# Side-chain changes in a minibinder against a DUF3768 domain-containing protein

A site that combines a β-strand, short helices and charged groups poses a mixed chemical problem: a binder must cover nonpolar surface while offering new partners to the polar atoms it shields from water. The target here is a bacterial DUF3768 domain-containing protein, possibly a single domain of it, and the binder has 71 residues. All structures and binding effects are model predictions, and experiments might show otherwise.

Target sequence: MKRLKTEEIRRLNDLLRKRQIGGQIILTQGIAALDESAAIMSRVREFDDFEPENDPYQEHDFGSFDYEDQGEGEQHTIFWKIDYYDEDMNGLSEDPADPEKTNRVMTVMLAEER

Starting binder: MTAEELEEAIRKLGIDDVEKVEPLDPDDFPDGRERFLVILYARSEEEAREYAKKLAENFPNIIIKLLIRRR

Computed backbone of the complex, before any changes:
Amino acid sequence: MKRLKTEEIRRLNDLLRKRQIGGQIILTQGIAALDESAAIMSRVREFDDFEPENDPYQEHDFGSFDYEDQGEGEQHTIFWKIDYYDEDMNGLSEDPADPEKTNRVMTVMLAEER
Amino acid sequence: MTAEELEEAIRKLGIDDVEKVEPLDPDDFPDGRERFLVILYARSEEEAREYAKKLAENFPNIIIKLLIRRR
Repeated sequence: MKRLKTEEIRRLNDLLRKRQIGGQIILTQGIAALDESAAIMSRVREFDDFEPENDPYQEHDFGSFDYEDQGEGEQHTIFWKIDYYDEDMNGLSEDPADPEKTNRVMTVMLAEER
Repeated sequence: MTAEELEEAIRKLGIDDVEKVEPLDPDDFPDGRERFLVILYARSEEEAREYAKKLAENFPNIIIKLLIRRR
């Protein structure tokens, strides 16, 4: 039962990240201010660096990568995270494996905005 | 800062088409920095990026989860 819930949560998270289905995608002001936010989003969609050290619950619910800004050559560390809110966005979902009880929100942010 | 104060400050930057400003619980993070959900409208990608730049420049000590919709 727990393994099946984890697998379903991972599936729903991957659908949101890779295909923008089943939730909302939100940028912080720091990400949205960058000229290259579309390129950053492509890297988020393509992210596949899930290892036991950085994905211990196997939910595919967060990750990070480095990105070099082509305008001024600045280095950024990008962090993305999926949160599971209840239907009213007032608290956490009681069952993240149930999309009818969950508002799934992925936030893409700079590491310093984490 | 309250969500009402943040919304007023955003409008003073010339960002008038604000749908929602809501606080997010800062107790979820060790540093205690305030977080807000902000939903805005913009007419172009360029305008949306300019709004995001204004927010980043004027509110460096808060985190804005920013949803900008096209209108």

At the start, the binder's third strand forms backbone hydrogen bonds with target Leu27 and Gln29. Its second helix lies against target Gln29, Ala32, Ala33 and Asp35, while its Arg33 and Arg35 reach the target's C-terminus. Each variant is built on and compared with the working design, the best one up to that point.

## A56V

On a first look, A56V greatly helps predicted binding. Binder Ala56, in the second helix, rests against target Gln29, and valine keeps that contact with a larger nonpolar surface. Elsewhere, binder Arg35 gains a hydrogen bond to the backbone of target Glu113, and binder Leu67 meets target Gln24. The extra methyl groups may fill space and settle the wider interface. A56V is carried forward.

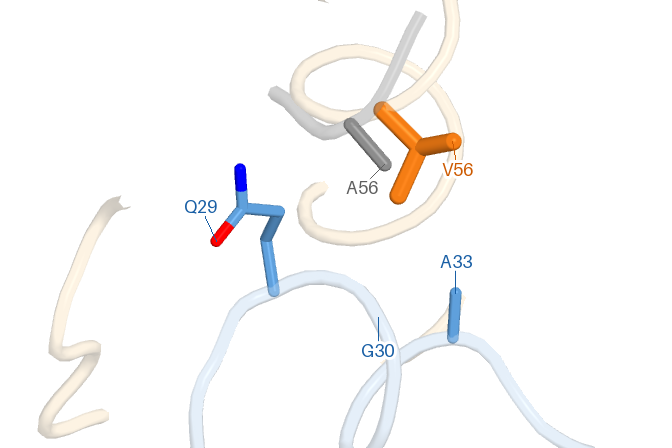
A56V near target Gln29, Gly30 and Ala33, with the old side chain gray, the new one orange and target residues blue. Throughout, dashed lines are the polar contacts of just the one model drawn; only those that persist from model to model count as bonds in the text.

## R33P

The predicted affinity with R33P falls far short of the working design's. Binder Arg33, in a loop, hydrogen-bonds to the backbone of target Glu112, whereas proline makes no lasting contact. Proline cannot donate a hydrogen bond and restricts loop geometry, either of which could explain the loss. Arg33 stays.

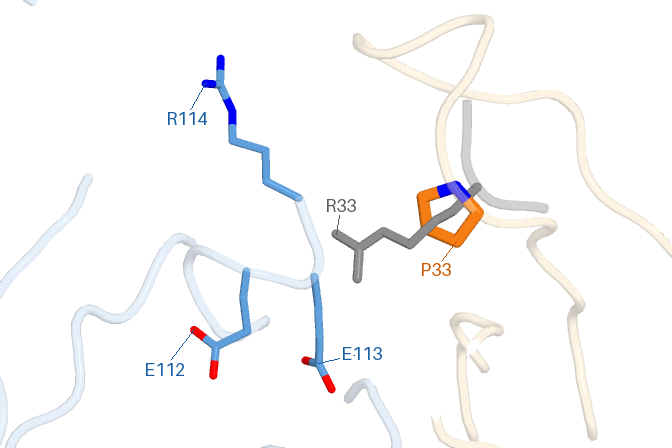
R33P near target Glu112, Glu113 and Arg114.

## I64L

The modelled interaction between the target and the I64L variant is essentially unaffected. In the binder's third strand, Ile64 lies against target Gln29 and hydrogen-bonds to it through the backbone. Leucine, an isomer of similar bulk, reproduces these contacts. The working design keeps isoleucine.

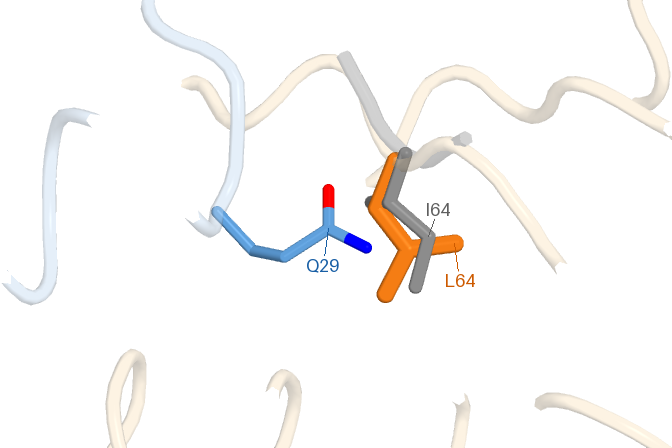
I64L beside target Gln29.

## R33K and I63V

With R33K and I63V, the computed association deteriorates. Binder Lys33 still bonds to the backbone of target Glu112, and Val63, in the binder's third strand, still touches target Glu113. The contacts therefore leave the decline unexplained, although lysine offers fewer bonding geometries and valine less surface. Neither change is kept.

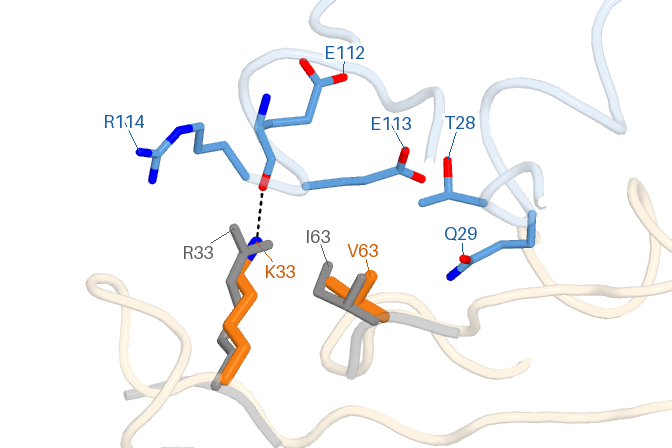
R33K and I63V with target Thr28, Gln29 and Glu112 to Arg114.

## I64W

With I64W in place, predicted binding falls sharply. The binder can no longer be placed reliably, so nothing definite replaces the contacts with target Gln29. The indole ring is probably too bulky for a spot where the backbones approach closely. The change is dropped.

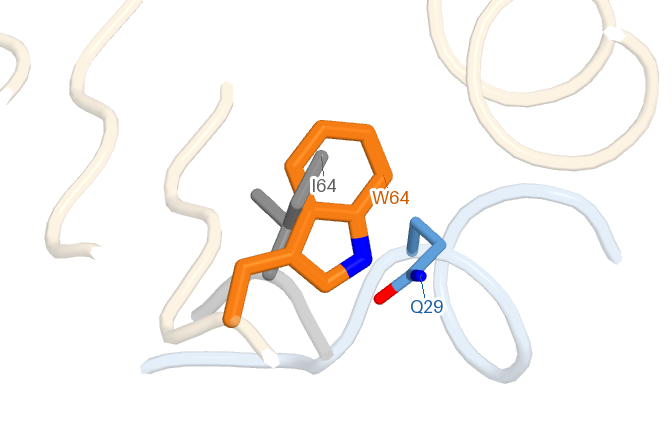
I64W overlaid on the earlier pose, beside target Gln29.

## I64S

Carrying I64S, the binder is expected to engage the target much less readily. Its position on the target becomes uncertain. Serine could in principle form the same backbone bonds to target Gln29, which suggests that those bonds need support from side-chain packing. Serine's weaker preference for strands may also matter. Ile64 remains in the binder.

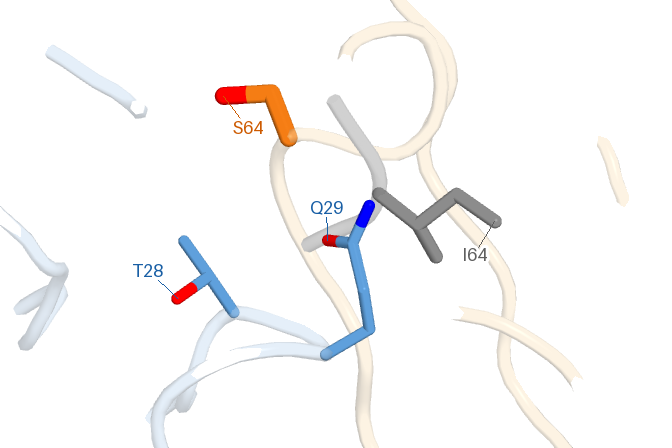
I64S overlaid on the earlier pose, with target Thr28 and Gln29.

## L67F

In brief, L67F appears to hurt predicted binding severely. Binder Leu67, in the third strand, sits against target Gln24, but the variant has no dependable binding geometry. A rigid aromatic ring may fit poorly where leucine can adjust. Leucine is retained.

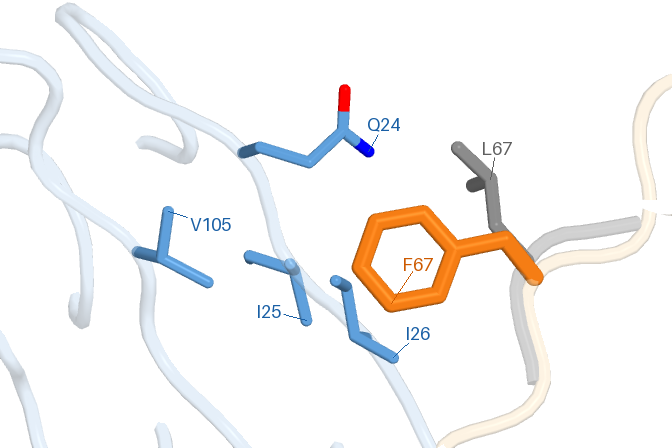
L67F overlaid on the earlier pose, with target Gln24, Ile25, Ile26 and Val105.

## I64V and K65T

The computed affinity conferred by I64V and K65T trails the working design's by a wide margin. The binder adopts another pose, in which its Val64 pairs with the backbone of target Ile25 instead of Gln29. Neighboring binder Lys65 lies against target Thr107, whereas threonine only grazes target Gln20, Ile25 and Leu27. Shortening adjacent side chains may undermine the strand's alignment, but their separate effects are unresolved here. Both changes are discarded.

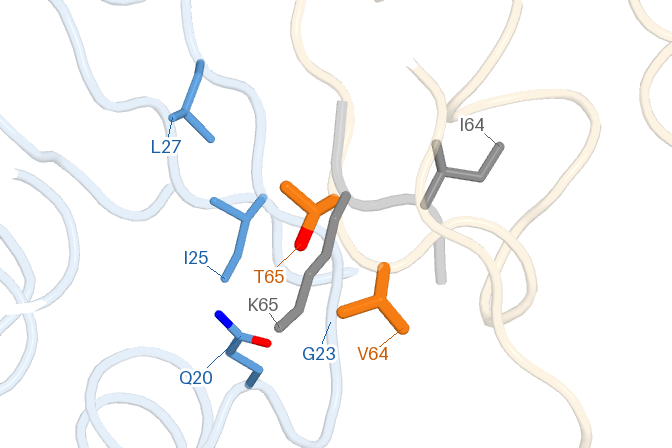
I64V and K65T, with the old binder overlaid on the new pose, near target Gln20, Gly23, Ile25 and Leu27.

## F29Y and I39V

The predicted interaction with the target benefits from F29Y and I39V. Binder position 29 is in a loop and position 39 in the second strand, and neither touches the target consistently before or after. An added hydroxyl or a smaller strand residue could adjust the binder's own fold, but the contacts give no explanation and neither change can be credited alone. Both enter the working design.

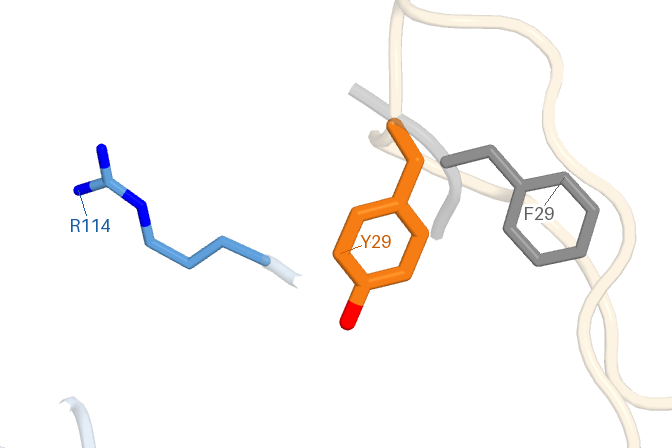
F29Y near target Arg114.

## V56A and I63V

With V56A and I63V, the modelled association worsens greatly. In the working design, binder Val56 meets target Gln29 and binder Ile63 meets target Glu113; trimming both leaves no trustworthy pose. This agrees with the earlier advantage of valine at position 56, although I63V may share responsibility. The pair is set aside.

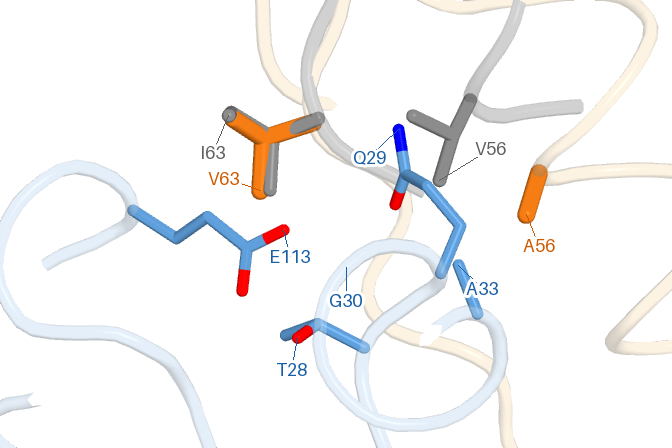
V56A and I63V with target Thr28, Gln29, Gly30, Ala33 and Glu113.

## D31Y and K53F

With D31Y and K53F in place, computed binding drops steeply. Binder Asp31, in a loop, only brushes target Arg114, while Lys53, in the binder's second helix, covers target Ala33 and forms a salt bridge with target Asp35. The variant cannot be positioned with confidence. Loss of the charge pair is a plausible cause, as is the bulk of either ring. Neither change is adopted.

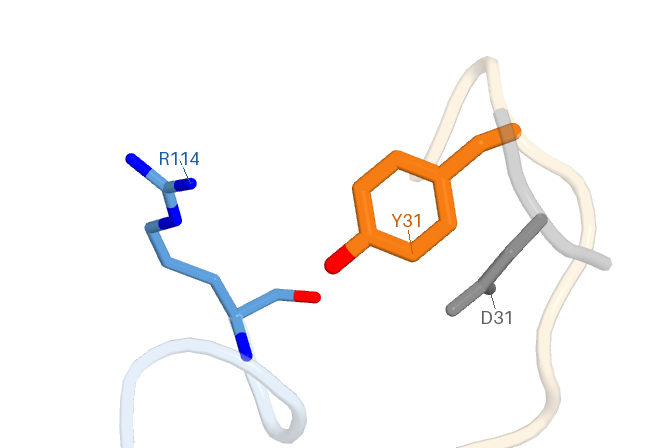
D31Y overlaid on the earlier pose, near target Arg114.

## I64L on the F29Y and I39V background

Given I64L, this binder is predicted to bind about as readily as before. Leucine again preserves the backbone bonds and packing with target Gln29, although binder Leu55 loses its contact with that residue. The working design is unchanged.

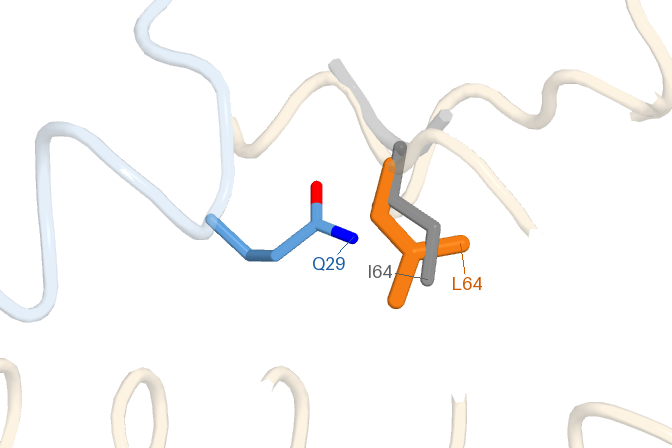
I64L next to target Gln29.

## K53M and K65T

Taken together, K53M and K65T seem very damaging to predicted binding. The pose shifts: binder residue 53 leaves target Ala33 and Asp35 for glancing contact with target Ile26, Tyr85 and Met89, and binder residue 65 moves from target Thr107 to Ile25. Methionine retains lysine's reach but cannot form its salt bridge. K65T also appears in the earlier displaced variant, so either change could be responsible. Both lysines stay.

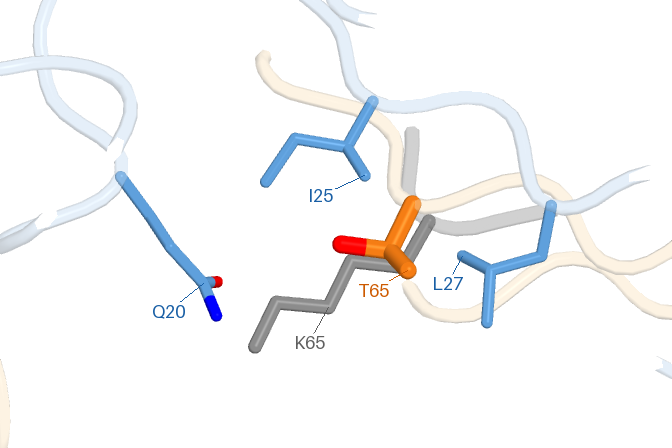
K65T, with the old binder overlaid on the new pose, near target Gln20, Ile25 and Leu27.

## L66S

The affinity expected with L66S lies far below that of the working design. Binder Leu66, in the third strand, pairs with the backbone of target Leu27 and leans on target Gln29. Serine yields no reliable arrangement. As at binder position 64, nonpolar bulk probably steadies and shelters the backbone pairing. The change is not kept.

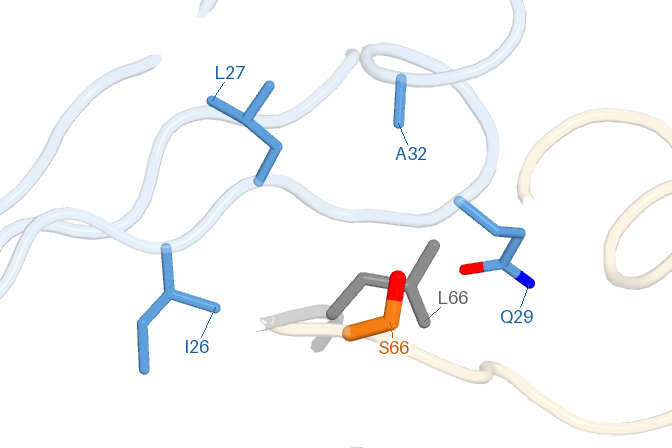
L66S overlaid on the earlier pose, with target Ile26, Leu27, Gln29 and Ala32.

## R35S and I64S

The computed interaction suffers heavily in the variant with R35S and I64S. Arg35, in the binder's second strand, bonds to the backbone of target Glu113 and Arg114, and binder Ile64 holds target Gln29. With serine at both positions, the placement is uncertain. Because I64S alone is already very harmful in an earlier background, this says little about Arg35. Both changes are dropped.

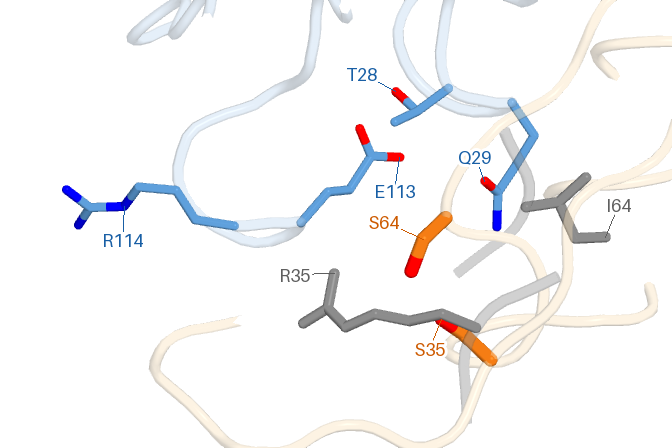
R35S and I64S overlaid on the earlier pose, with target Thr28, Gln29, Glu113 and Arg114.

## K65Y

With K65Y, the predicted association improves. Binder Lys65 contacts target Thr107, and tyrosine extends that coverage to target Ile26 and Thr28, although binder Leu67 loses touch with target Gln24. A broad ring plausibly suits the methyl groups of these target strand residues better than a flexible, charged chain does. K65Y joins the working design.

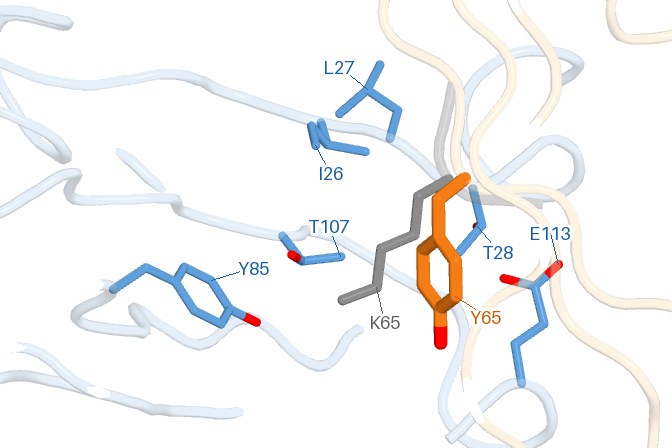
K65Y with target Ile26, Leu27, Thr28, Tyr85, Thr107 and Glu113.

## R49I

With R49I in place, modelled binding falls a long way. Binder Arg49, in the second helix, lies across target Ala33 and Asp35 and forms a salt bridge with the latter. The isoleucine variant has no well-defined pose, possibly because its short, neutral side chain supplies neither the reach nor the charge. Arginine is retained.

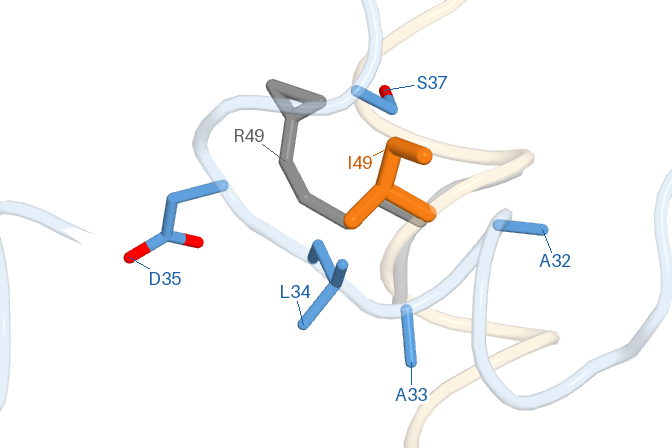
R49I overlaid on the earlier pose, with target Ala32, Ala33, Leu34, Asp35 and Ser37.

## I64L on the K65Y background

Bearing I64L, the binder is now predicted to engage the target more readily. Leucine maintains the contacts with target Gln29, and binder Leu66 gains packing against target Thr28. The same change is neutral in both earlier backgrounds, so the adjacent binder Tyr65 may let the strand settle in a way that favors leucine. I64L is carried forward.

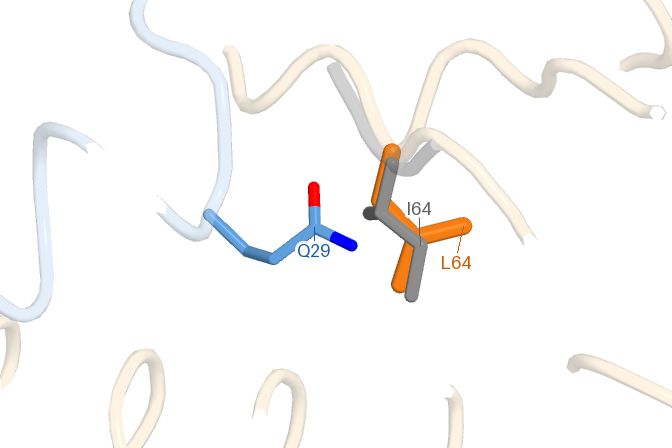
I64L alongside target Gln29.

## L64V

The predicted affinity conferred by L64V lags far behind that of the working design. The binder changes pose, and its residue 64 trades the contacts with target Gln29 for a backbone hydrogen bond to target Gln24. Valine favors strands but is a carbon smaller than leucine or isoleucine. Together with the serine and tryptophan variants, this suggests a narrow size requirement. Leucine stays.

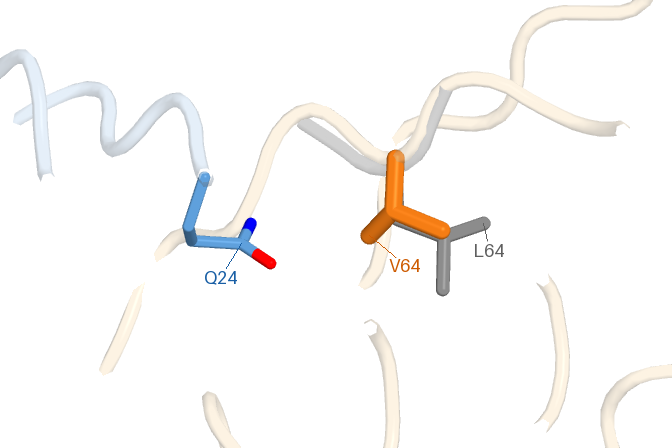
L64V, with the old binder overlaid on the new pose, near target Gln24.

## The final design

The best design combines F29Y, I39V, A56V, I64L and K65Y. Its predicted binding is far better than that of the start, and its interface is modelled with confidence.

Final binder: MTAEELEEAIRKLGIDDVEKVEPLDPDDYPDGRERFLVVLYARSEEEAREYAKKLVENFPNIILYLLIRRR

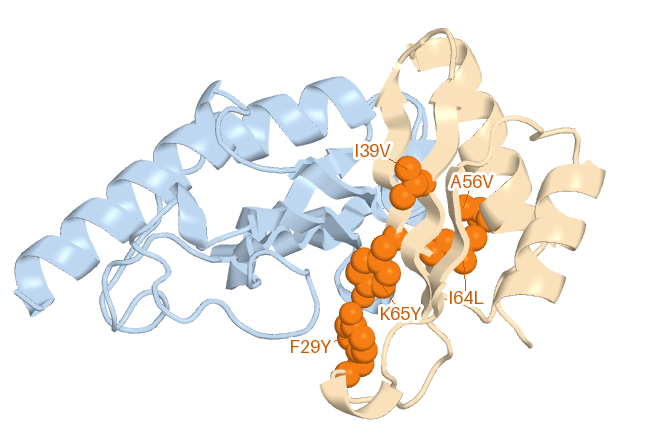
The final complex, with the target pale blue, the binder pale orange and side chains that differ from the start as orange spheres.

## What the predictions favor

The predictions favor a binder strand whose positions 64 and 66 pair with the backbone of target Gln29 and Leu27, supported by medium-sized aliphatic side chains. Binder Leu55, Val56, Leu64 and Leu66 surround target Gln29, showing how a polar residue can serve as a packing surface. Tyrosine at binder position 65 covers target Ile26, Thr28 and Thr107, and only in its presence does leucine outperform isoleucine at position 64.

Around this center, the models favor keeping long, positively charged side chains: binder Arg33 and Arg35 for the target's C-terminal backbone, and binder Arg49 and Lys53 over target Ala33. In the final design, Lys53 supplies the salt bridge to target Asp35. Single changes support binder Arg33 and Arg49, whereas the case for Arg35, Lys53 and Ile63 rests on contacts and combined changes. Binder Tyr29 and Val39 are favored as a pair, for reasons that remain unclear.

Within the binder, the predictions argue against valine, serine or tryptophan at position 64, serine at 66, phenylalanine at 67, alanine at 56, proline at 33 and isoleucine at 49.